Q: The starting design is a 70-residue minibinder against a bacterial Nudix hydrolase domain-containing protein.

Target: MMKFNLELKQLIQDRLEREDWMDFSHLALKPAAVALVVTCKPGSDEPCLLLTRRAVHLKRHAGQYAFPGGKLDPGETIEAAALRECEEEIGLELQETSVLGRLDDFATRSGFCISSRVVWCPHPEMLNPDSREVEKVFSIPFEELRDPEIDERMLKLEDQQTIGFSLLLPSIGHQVFAPTAAILYQFREVVLFGRMTRVHDLEQPRFTWK

Binder: FKPGEILDFEVYAVFRANGEEYWFLYIFQADSDDDLEAKMDEIEQKVKAWAEEEGLPFSPDDVDYEIHRF

Structure prediction before any mutation:
Amino acid sequence: MMKFNLELKQLIQDRLEREDWMDFSHLALKPAAVALVVTCKPGSDEPCLLLTRRAVHLKRHAGQYAFPGGKLDPGETIEAAALRECEEEIGLELQETSVLGRLDDFATRSGFCISSRVVWCPHPEMLNPDSREVEKVFSIPFEELRDPEIDERMLKLEDQQTIGFSLLLPSIGHQVFAPTAAILYQFREVVLFGRMTRVHDLEQPRFTWK
Amino acid sequence: FKPGEILDFEVYAVFRANGEEYWFLYIFQADSDDDLEAKMDEIEQKVKAWAEEEGLPFSPDDVDYEIHRF
């Protein structure tokens, strides 16, 4: 069992120390940043990753499961945007020295380049979600992400024409979709298993209507 | 939405019928909550039309949505 301690922090930093990350900043895409916040629950040493359910103002059954994040402000760095959104959405005031590394950029079909930063939060007691933006914050245990049968909880296509990607998360009791699911899966593969897995091509639904 | 703001959306619609899951991605822009609701109504009608063409029973309660806003 992994424990939330300095040894884990160092392991994550080592596994994210690469220079071959996919970088889509040169494409004509709108920049967005997300923060993959690694922490634990107060009083626990079980490491977890934070995910939010955004507040939804629609009349139908709809969910918004996402990492803290959003569009970059003009002139803002990816790191600054990720940390700003953390503070705005879930109240965590973290410094740029809390950033342990990055994962691959993920290009959405809506024209965004999502850049992720893995962030170390040693003070989970400071979590303070803004109820106007976030309905709930979930703590996904690393052991849930390390499940050797995780592929059985993924939505798979019935044919080869469209590849959809979702991931059922028992700790949430719901599935999440790309891009969030793809980034979660890469986090698992790279950070928790030390693999070199890419996920940039996982957003391929059965239909795309514009 | 702020005045004059246009937001980009990716919406996954997951339709369940006869023990199977069918899912779709819709990409669009909206400029208000009312516009977004209208777009979601259009999505539902498209899923309904597809289900009818495939000979599947359709109910609005059989569709779940995951919305991604940017």
């Amino acid at each position: 069992m992994m424990k939330f301690n300095l040894e884990l922090k160092q392991l994550i930093q080592d596994r994210l120390e690469r220079e071959d990350w996919m970088d889509f900043s040169h494409l004509a895409l709108k920049p967005a940043a997300v923060a993959l916040v690694v922490t634990c629950k107060p009083g626990s040493d079980e490491p977890c990753l934070l995910l939010t359910r955004r507040a939804v103002h629609l009349k139908r059954h709809a969910g918004q499961y996402a990492f803290p994040g959003g569009k970059l402000d003009p002139g803002e760095t990816i790191e600054a945007a990720a940390l700003r959104e953390c503070e705005e959405e879930i109240g965590l005031e973290l410094q740029e020295t809390s950033v342990l590394g990055r994962l691959d950029d993920f290009a959405t079909r809506s024209g965004f380049c999502i850049s992720s930063r893995v962030v170390w939060c040693p003070h989970p007691e400071m979590l303070n979600p803004d109820s106007r933006e976030v309905e709930k914050v979930f703590s996904i245990p690393f052991e849930e992400l390390r499940d050797p049968e995780i592929d059985e909880r993924m939505l798979k296509l019935e044919d080869q024409q469209t590849i959809g990607f979702s991931l059922l998360l028992p700790s949430i009791g719901h599935q999440v979709f790309a891009p969030t699911a793809a980034i979660l899966y890469q986090f698992r593969e790279v950070v928790l298993f030390g693999r070199m897995t890419r996920v940039h091509d996982l957003e391929q639904p059965r239909f795309t209507w514009k | 939405f702020k005045p004059g703001e246009i937001l980009d959306f990716e919406v996954y619609a997951v339709f369940r019928a006869n023990g199977e899951e069918y899912w779709f991605l819709y990409i669009f822009q909206a400029d208000s909550d009312d516009d977004l609701e209208a777009k979601m109504d259009e999505i539902e009608q498209k899923v309904k039309a597809w289900a009818e063409e495939e000979g599947l029973p359709f109910s609005p309660d059989d569709v779940d949505y995951e919305i991604h806003r940017f």

How does the binder sit?

A: It has a helix and three strands, but no reliable placement on the target. Every structure and binding verdict here is a prediction from a modelled interface, not a measurement.

Q: Does binding rise after E37N+I67L in the binder?

A: Glu37, in the helix, and Ile67, in the third strand, have no dependable contacts. Predicted binding stays about flat, and the mutant is also unplaced. The start remains the incumbent, the best design so far.

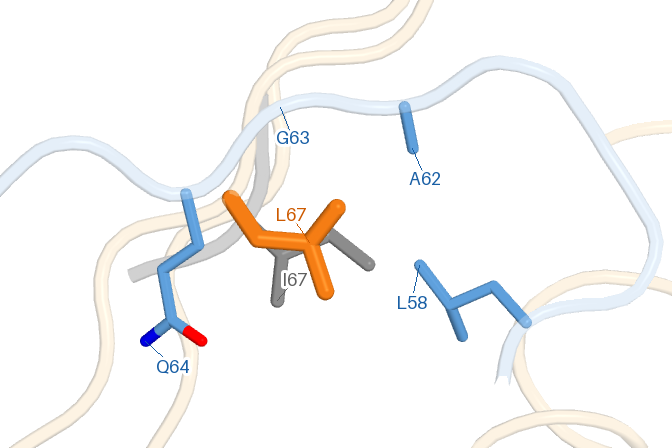
I67L near target Leu58, Ala62, Gly63 and Gln64, with the old side chain gray, the new one orange and target residues blue. Throughout, dashed lines are the polar contacts of just the one model drawn; the discussion ignores those that don't recur across predictions.

Q: How does D41E compare with the incumbent?

A: Asp41 is in the helix, with no assignable partner. The mutant is predicted to bind much as the incumbent does. The longer acid leaves the placement unresolved and is not kept.

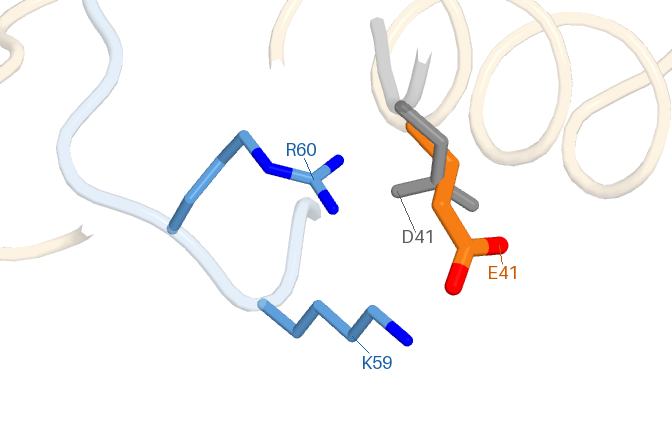
D41E beside target Lys59 and Arg60.

Q: Does E10A reduce affinity?

A: Glu10 lies in the first strand, its contacts uncertain. Yes, predicted affinity drops, so glutamate stays. Neither design docks convincingly, so contacts cannot explain the loss.

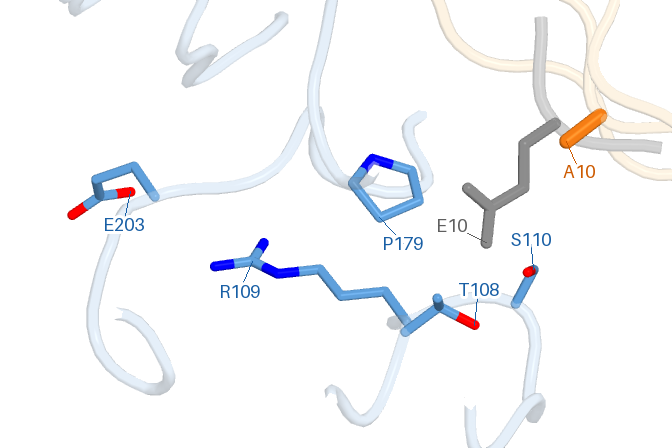
E10A near target Thr108, Arg109 and Ser110.

Q: Does F24Y improve recognition?

A: Phe24, in the second strand, has no settled partner. Modelled recognition is essentially unaffected. The added hydroxyl brings no clear binding mode and is left out.

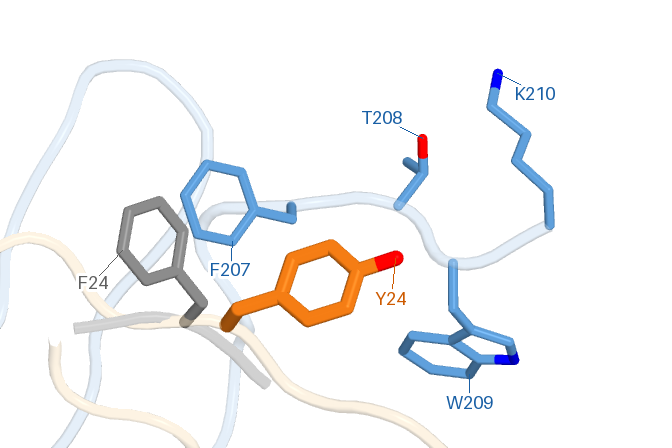
F24Y near target Phe207 and Trp209.

Q: Should E66Q go into affinity maturation?

A: Glu66 is in the third strand, also without reliable contacts. Yes, the mutation seems to boost predicted binding, and this mutant becomes the incumbent. The binder now has a defined position, with Gln66 resting against target Tyr65 and Phe177 and hydrogen bonding to the backbone of target Gln175. A neutral amide is probably easier to bury than a charge, and it can donate a hydrogen bond, which a carboxylate cannot.

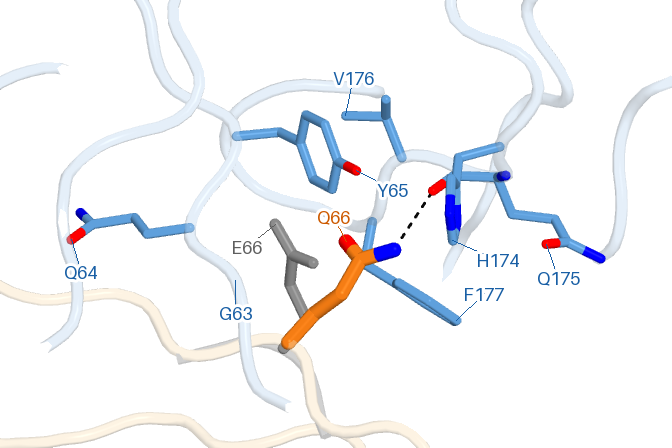
E66Q among target Tyr65, Gln175 and Phe177.

Q: Does binding rise after E21G?

A: Glu21, in the second strand, hydrogen bonds to target Gln175. No, predicted binding falls. Glycine holds no lasting contact, and its flexibility may also loosen the strand.

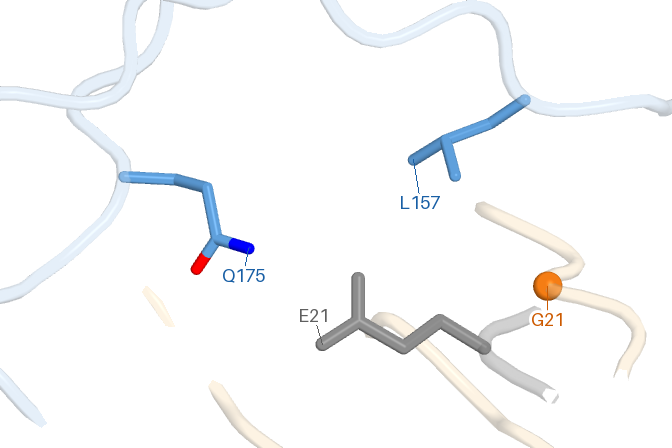
E21G near target Leu157 and Gln175.

Q: How does F70N bind by comparison?

A: Phe70, the binder's terminal residue, nestles against target Ala32, Phe112 and Ile114. The mutant is predicted to bind more weakly, and it loses its defined placement. A small polar amide probably suits that hydrophobic patch poorly.

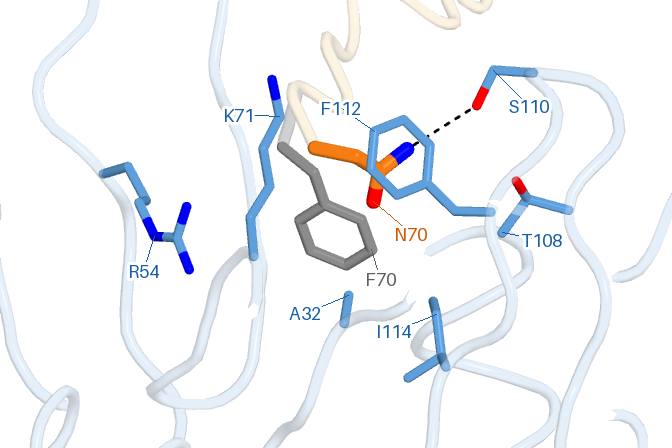
F70N beside target Ala32, Phe112 and Ile114.

Q: Does F24H+H68T reduce affinity?

A: Phe24 leans on target Gln160, while His68, in the third strand, lies against target Pro179 and hydrogen bonds to Thr180. Yes, computed affinity drops. His24 only grazes target Phe207, and Thr68 only brushes target Ala178 and Pro179, though binder Gln66 gains contact with target Val176. Threonine may be too short, but either mutation could be responsible.

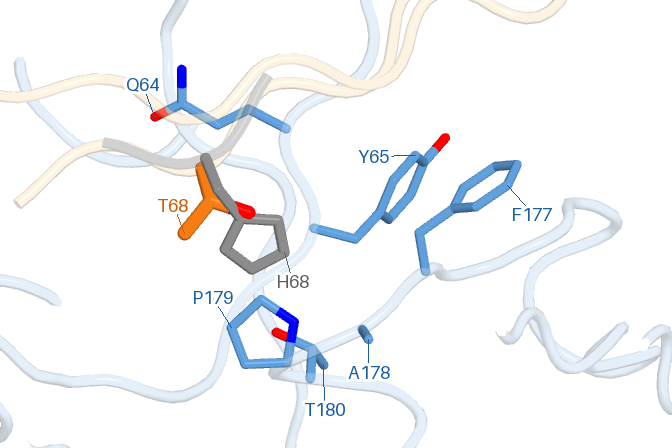
H68T near target Ala178, Pro179 and Thr180.

Q: Does E21Y+F70Y improve recognition?

A: Glu21 bonds to target Gln175, and Phe70 occupies the hydrophobic patch. No, predicted recognition worsens, and the docking becomes uncertain. Burying a hydroxyl in the patch may be costly, but other mutations at each position already do harm alone, so the blame cannot be assigned.

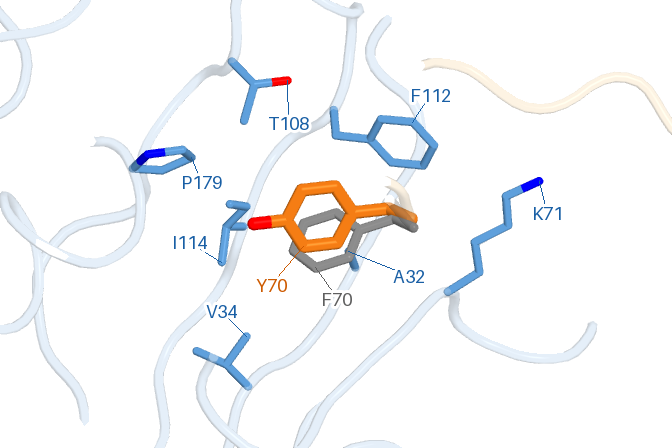
F70Y among target Ala32, Val34, Phe112 and Ile114.

Q: Should D41P be carried forward?

A: In the incumbent, Asp41 forms a salt bridge with target Arg60. No, the mutation seems to undermine predicted binding severely, leaving no reliable placement. Proline removes the charge, which glutamate preserves, and probably distorts the helix too.

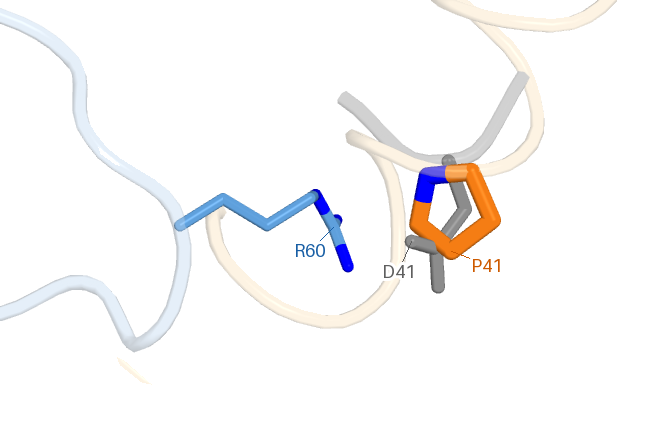
D41P beside target Arg60.

Q: Does binding rise after I27V+R69D?

A: Ile27, in the second strand, touches target Arg109. Arg69, in the third, makes backbone hydrogen bonds with target Arg54 and Gln64. Yes, predicted binding rises sharply, and both mutations join E66Q in the incumbent.

Val27 fits against target Arg109 and Ser110, and Asp69 hydrogen bonds to target Gln64. Binder Tyr12 and Arg16 gain hydrogen bonds to target Glu203 and Gln175, respectively. However, binder Trp23 loses target Leu157, and binder Glu21 nears the like charge of target Asp151. The smaller side chains may let the sheet seat better, though neither mutation is tested alone.

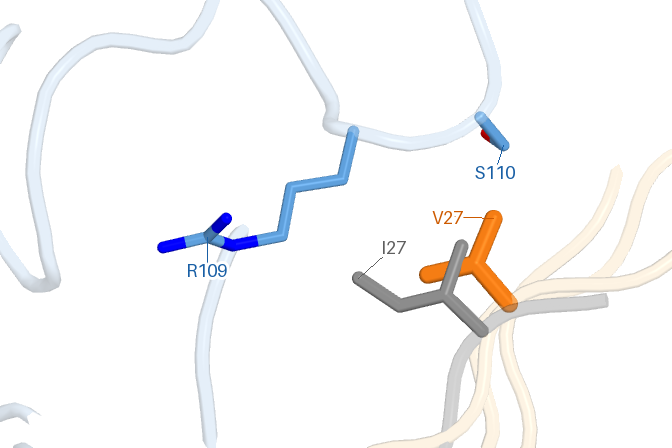
I27V beside target Arg109 and Ser110.

Q: How does L7I compare with this incumbent?

A: Leu7, in the first strand, just skims target Lys71. Expected binding is about the same, so leucine stays. Ile7 has no persistent contact, and binder Phe70 also loses touch with that lysine, suggesting these contacts matter little.

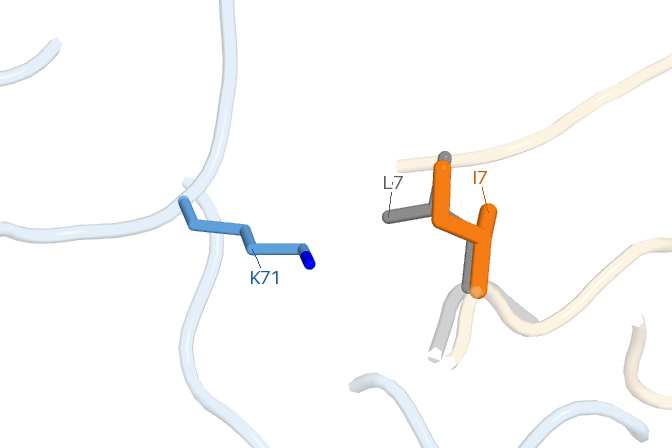
L7I near target Lys71.

Q: Does Y12V+F70Q reduce affinity?

A: Tyr12, in the first strand, meets target Leu155, Phe177 and Glu203. Phe70 now covers target Ala32, Val34, Gly70, Lys71, Phe112 and Ile114. Yes, predicted affinity falls steeply. Val12 touches target Phe177 and Pro205 but lacks the bond to Glu203, and Gln70 retains only target Phe112. The binder shifts, and its Glu10 gains hydrogen bonds to target Thr108, Ser110 and Gln204. These apparently cannot replace the lost aromatic packing.

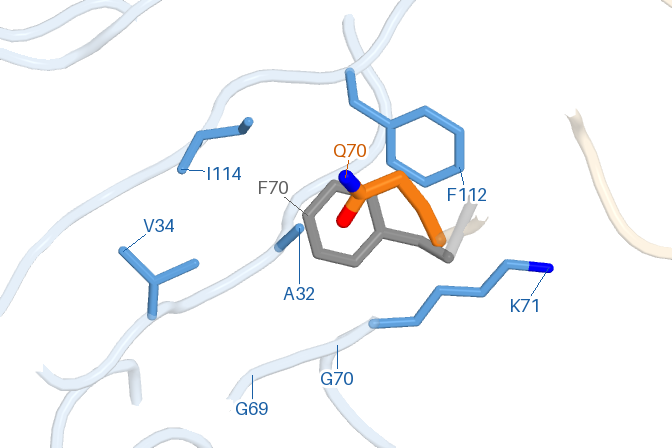
F70Q among target Ala32, Val34, Phe112 and Ile114.

Q: Does W23F+E37N improve recognition?

A: Trp23, in the second strand, spreads across target Asp151, Arg153, Leu155, Gly164, Phe165, Ser166 and Phe177. Glu37 lies along target Leu58 and Lys59, bonds to the latter's backbone and forms a salt bridge with target Arg60. No, modelled recognition is far worse.

Phe23 keeps a backbone pairing with target Lys156 but covers only Arg153, Leu155 and Phe177, while Asn37 hardly reaches the target loop. Binder Arg16 and Met40 also lose hydrogen bonds. Both mutations may contribute, since the earlier flat result involving E37N comes from a binder with no settled position.

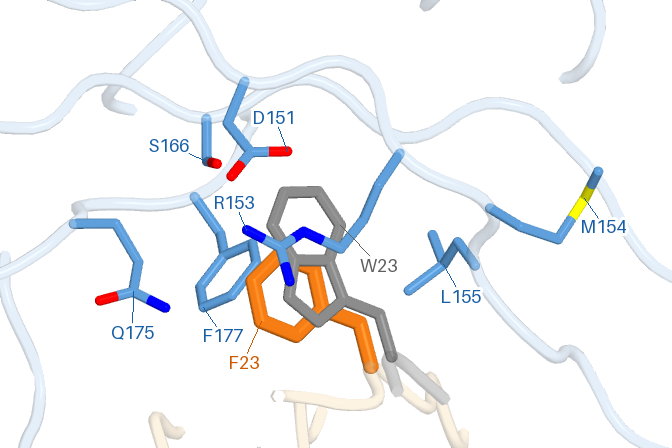
W23F among target Arg153, Leu155 and Phe177.

Q: Does W23L+D69I belong in affinity maturation?

A: Trp23 fills that broad site, and Asp69 bonds to target Gln64. No, the pair is predicted to weaken binding greatly. Leu23 keeps the backbone pairing but covers only target Leu155 and Phe177, and Ile69 rests on target Gln64 without the hydrogen bond. Binder Glu10 and Tyr12 gain contacts, but Arg16 loses its bond and Phe70 slips off target Ala32 and Val34. Losing tryptophan's large ring is a likely cause, though it is not isolated.

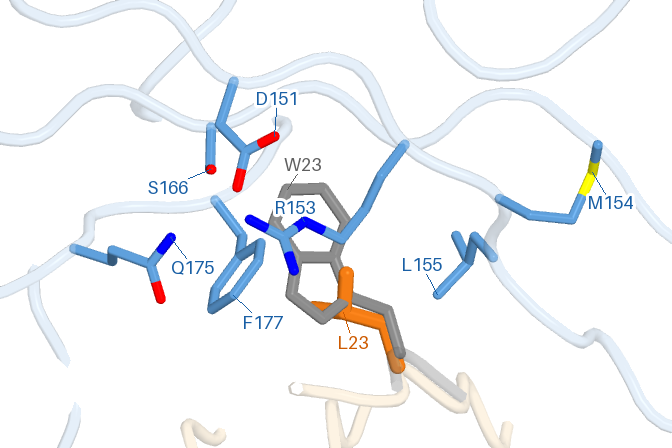
W23L near target Arg153, Leu155 and Phe177.

Q: Does binding rise after E21D+D69F?

A: Glu21 touches target Arg153, with a backbone hydrogen bond, and sits near Asp151, while Asp69 bonds to target Gln64. No, predicted binding stays about level, and the incumbent stands. Asp21 keeps only its packing against target Arg153. Phe69 lies against target Gln64 with a backbone hydrogen bond. Elsewhere, binder Glu10, Asp64 and Ile67 gain contacts, while Phe70 loses target Val34. Gains and losses may cancel, and position 69 apparently need not be acidic.

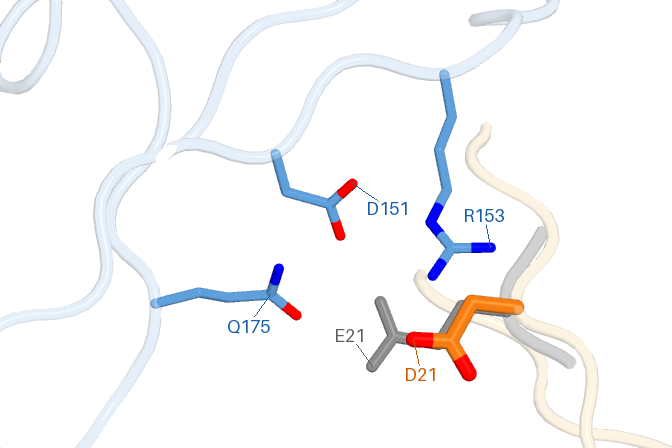
E21D near target Asp151, Arg153 and Gln175.

Q: How does V14Y+W23T compare?

A: Val14, in the first strand, touches target Phe177, part of the surface under binder Trp23. The mutant is predicted to bind more weakly. Tyr14 still meets that phenylalanine, but Thr23 moves to target Leu157 and pairs its backbone with Glu158 instead of Lys156. New contacts from binder Tyr12 and Trp50 may partly offset the vacated tryptophan site, though the two mutations cannot be separated.

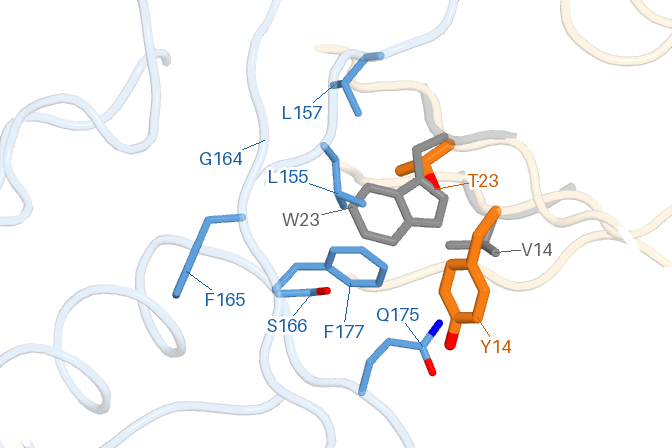
V14Y+W23T near target Leu155, Leu157 and Phe177.

Q: Which design ranks best overall?

A: The one carrying I27V+E66Q+R69D, which has a confidently modelled interface and is predicted to bind far better than the start.

Sequence: FKPGEILDFEVYAVFRANGEEYWFLYVFQADSDDDLEAKMDEIEQKVKAWAEEEGLPFSPDDVDYQIHDF

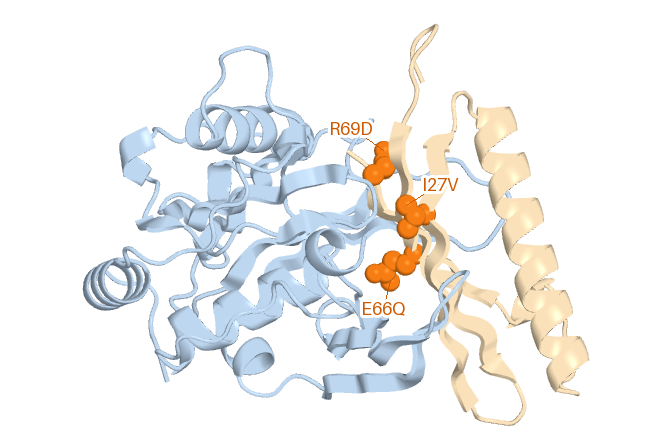
The whole complex, with the target pale blue, the binder pale orange and the side chains from I27V+E66Q+R69D as orange spheres.

Q: What does this target want from a binder?

A: The predictions favor neutral glutamine at binder position 66, beside target Tyr65 and Phe177, and phenylalanine at 70, on the patch around target Phe112 and Ile114. Single mutations support both. From paired mutations, they also favor the broad rings of Trp23 and Tyr12, histidine at 68, and Val27 together with Asp69, although 69 seems to allow alternatives.

Around these, the binder's second strand pairs with the backbone of target Lys156, and its third with target His61 and Gly63. Acids at binder positions 37 and 41 meet target Arg60, and binder Glu10 bonds to the backbone of target Arg109 and Ser110.

The predictions disfavor shrinking the aromatic anchors, a polar side chain at 70, an acid at 66, alanine at 10, glycine at 21 and proline at 41 in the helix.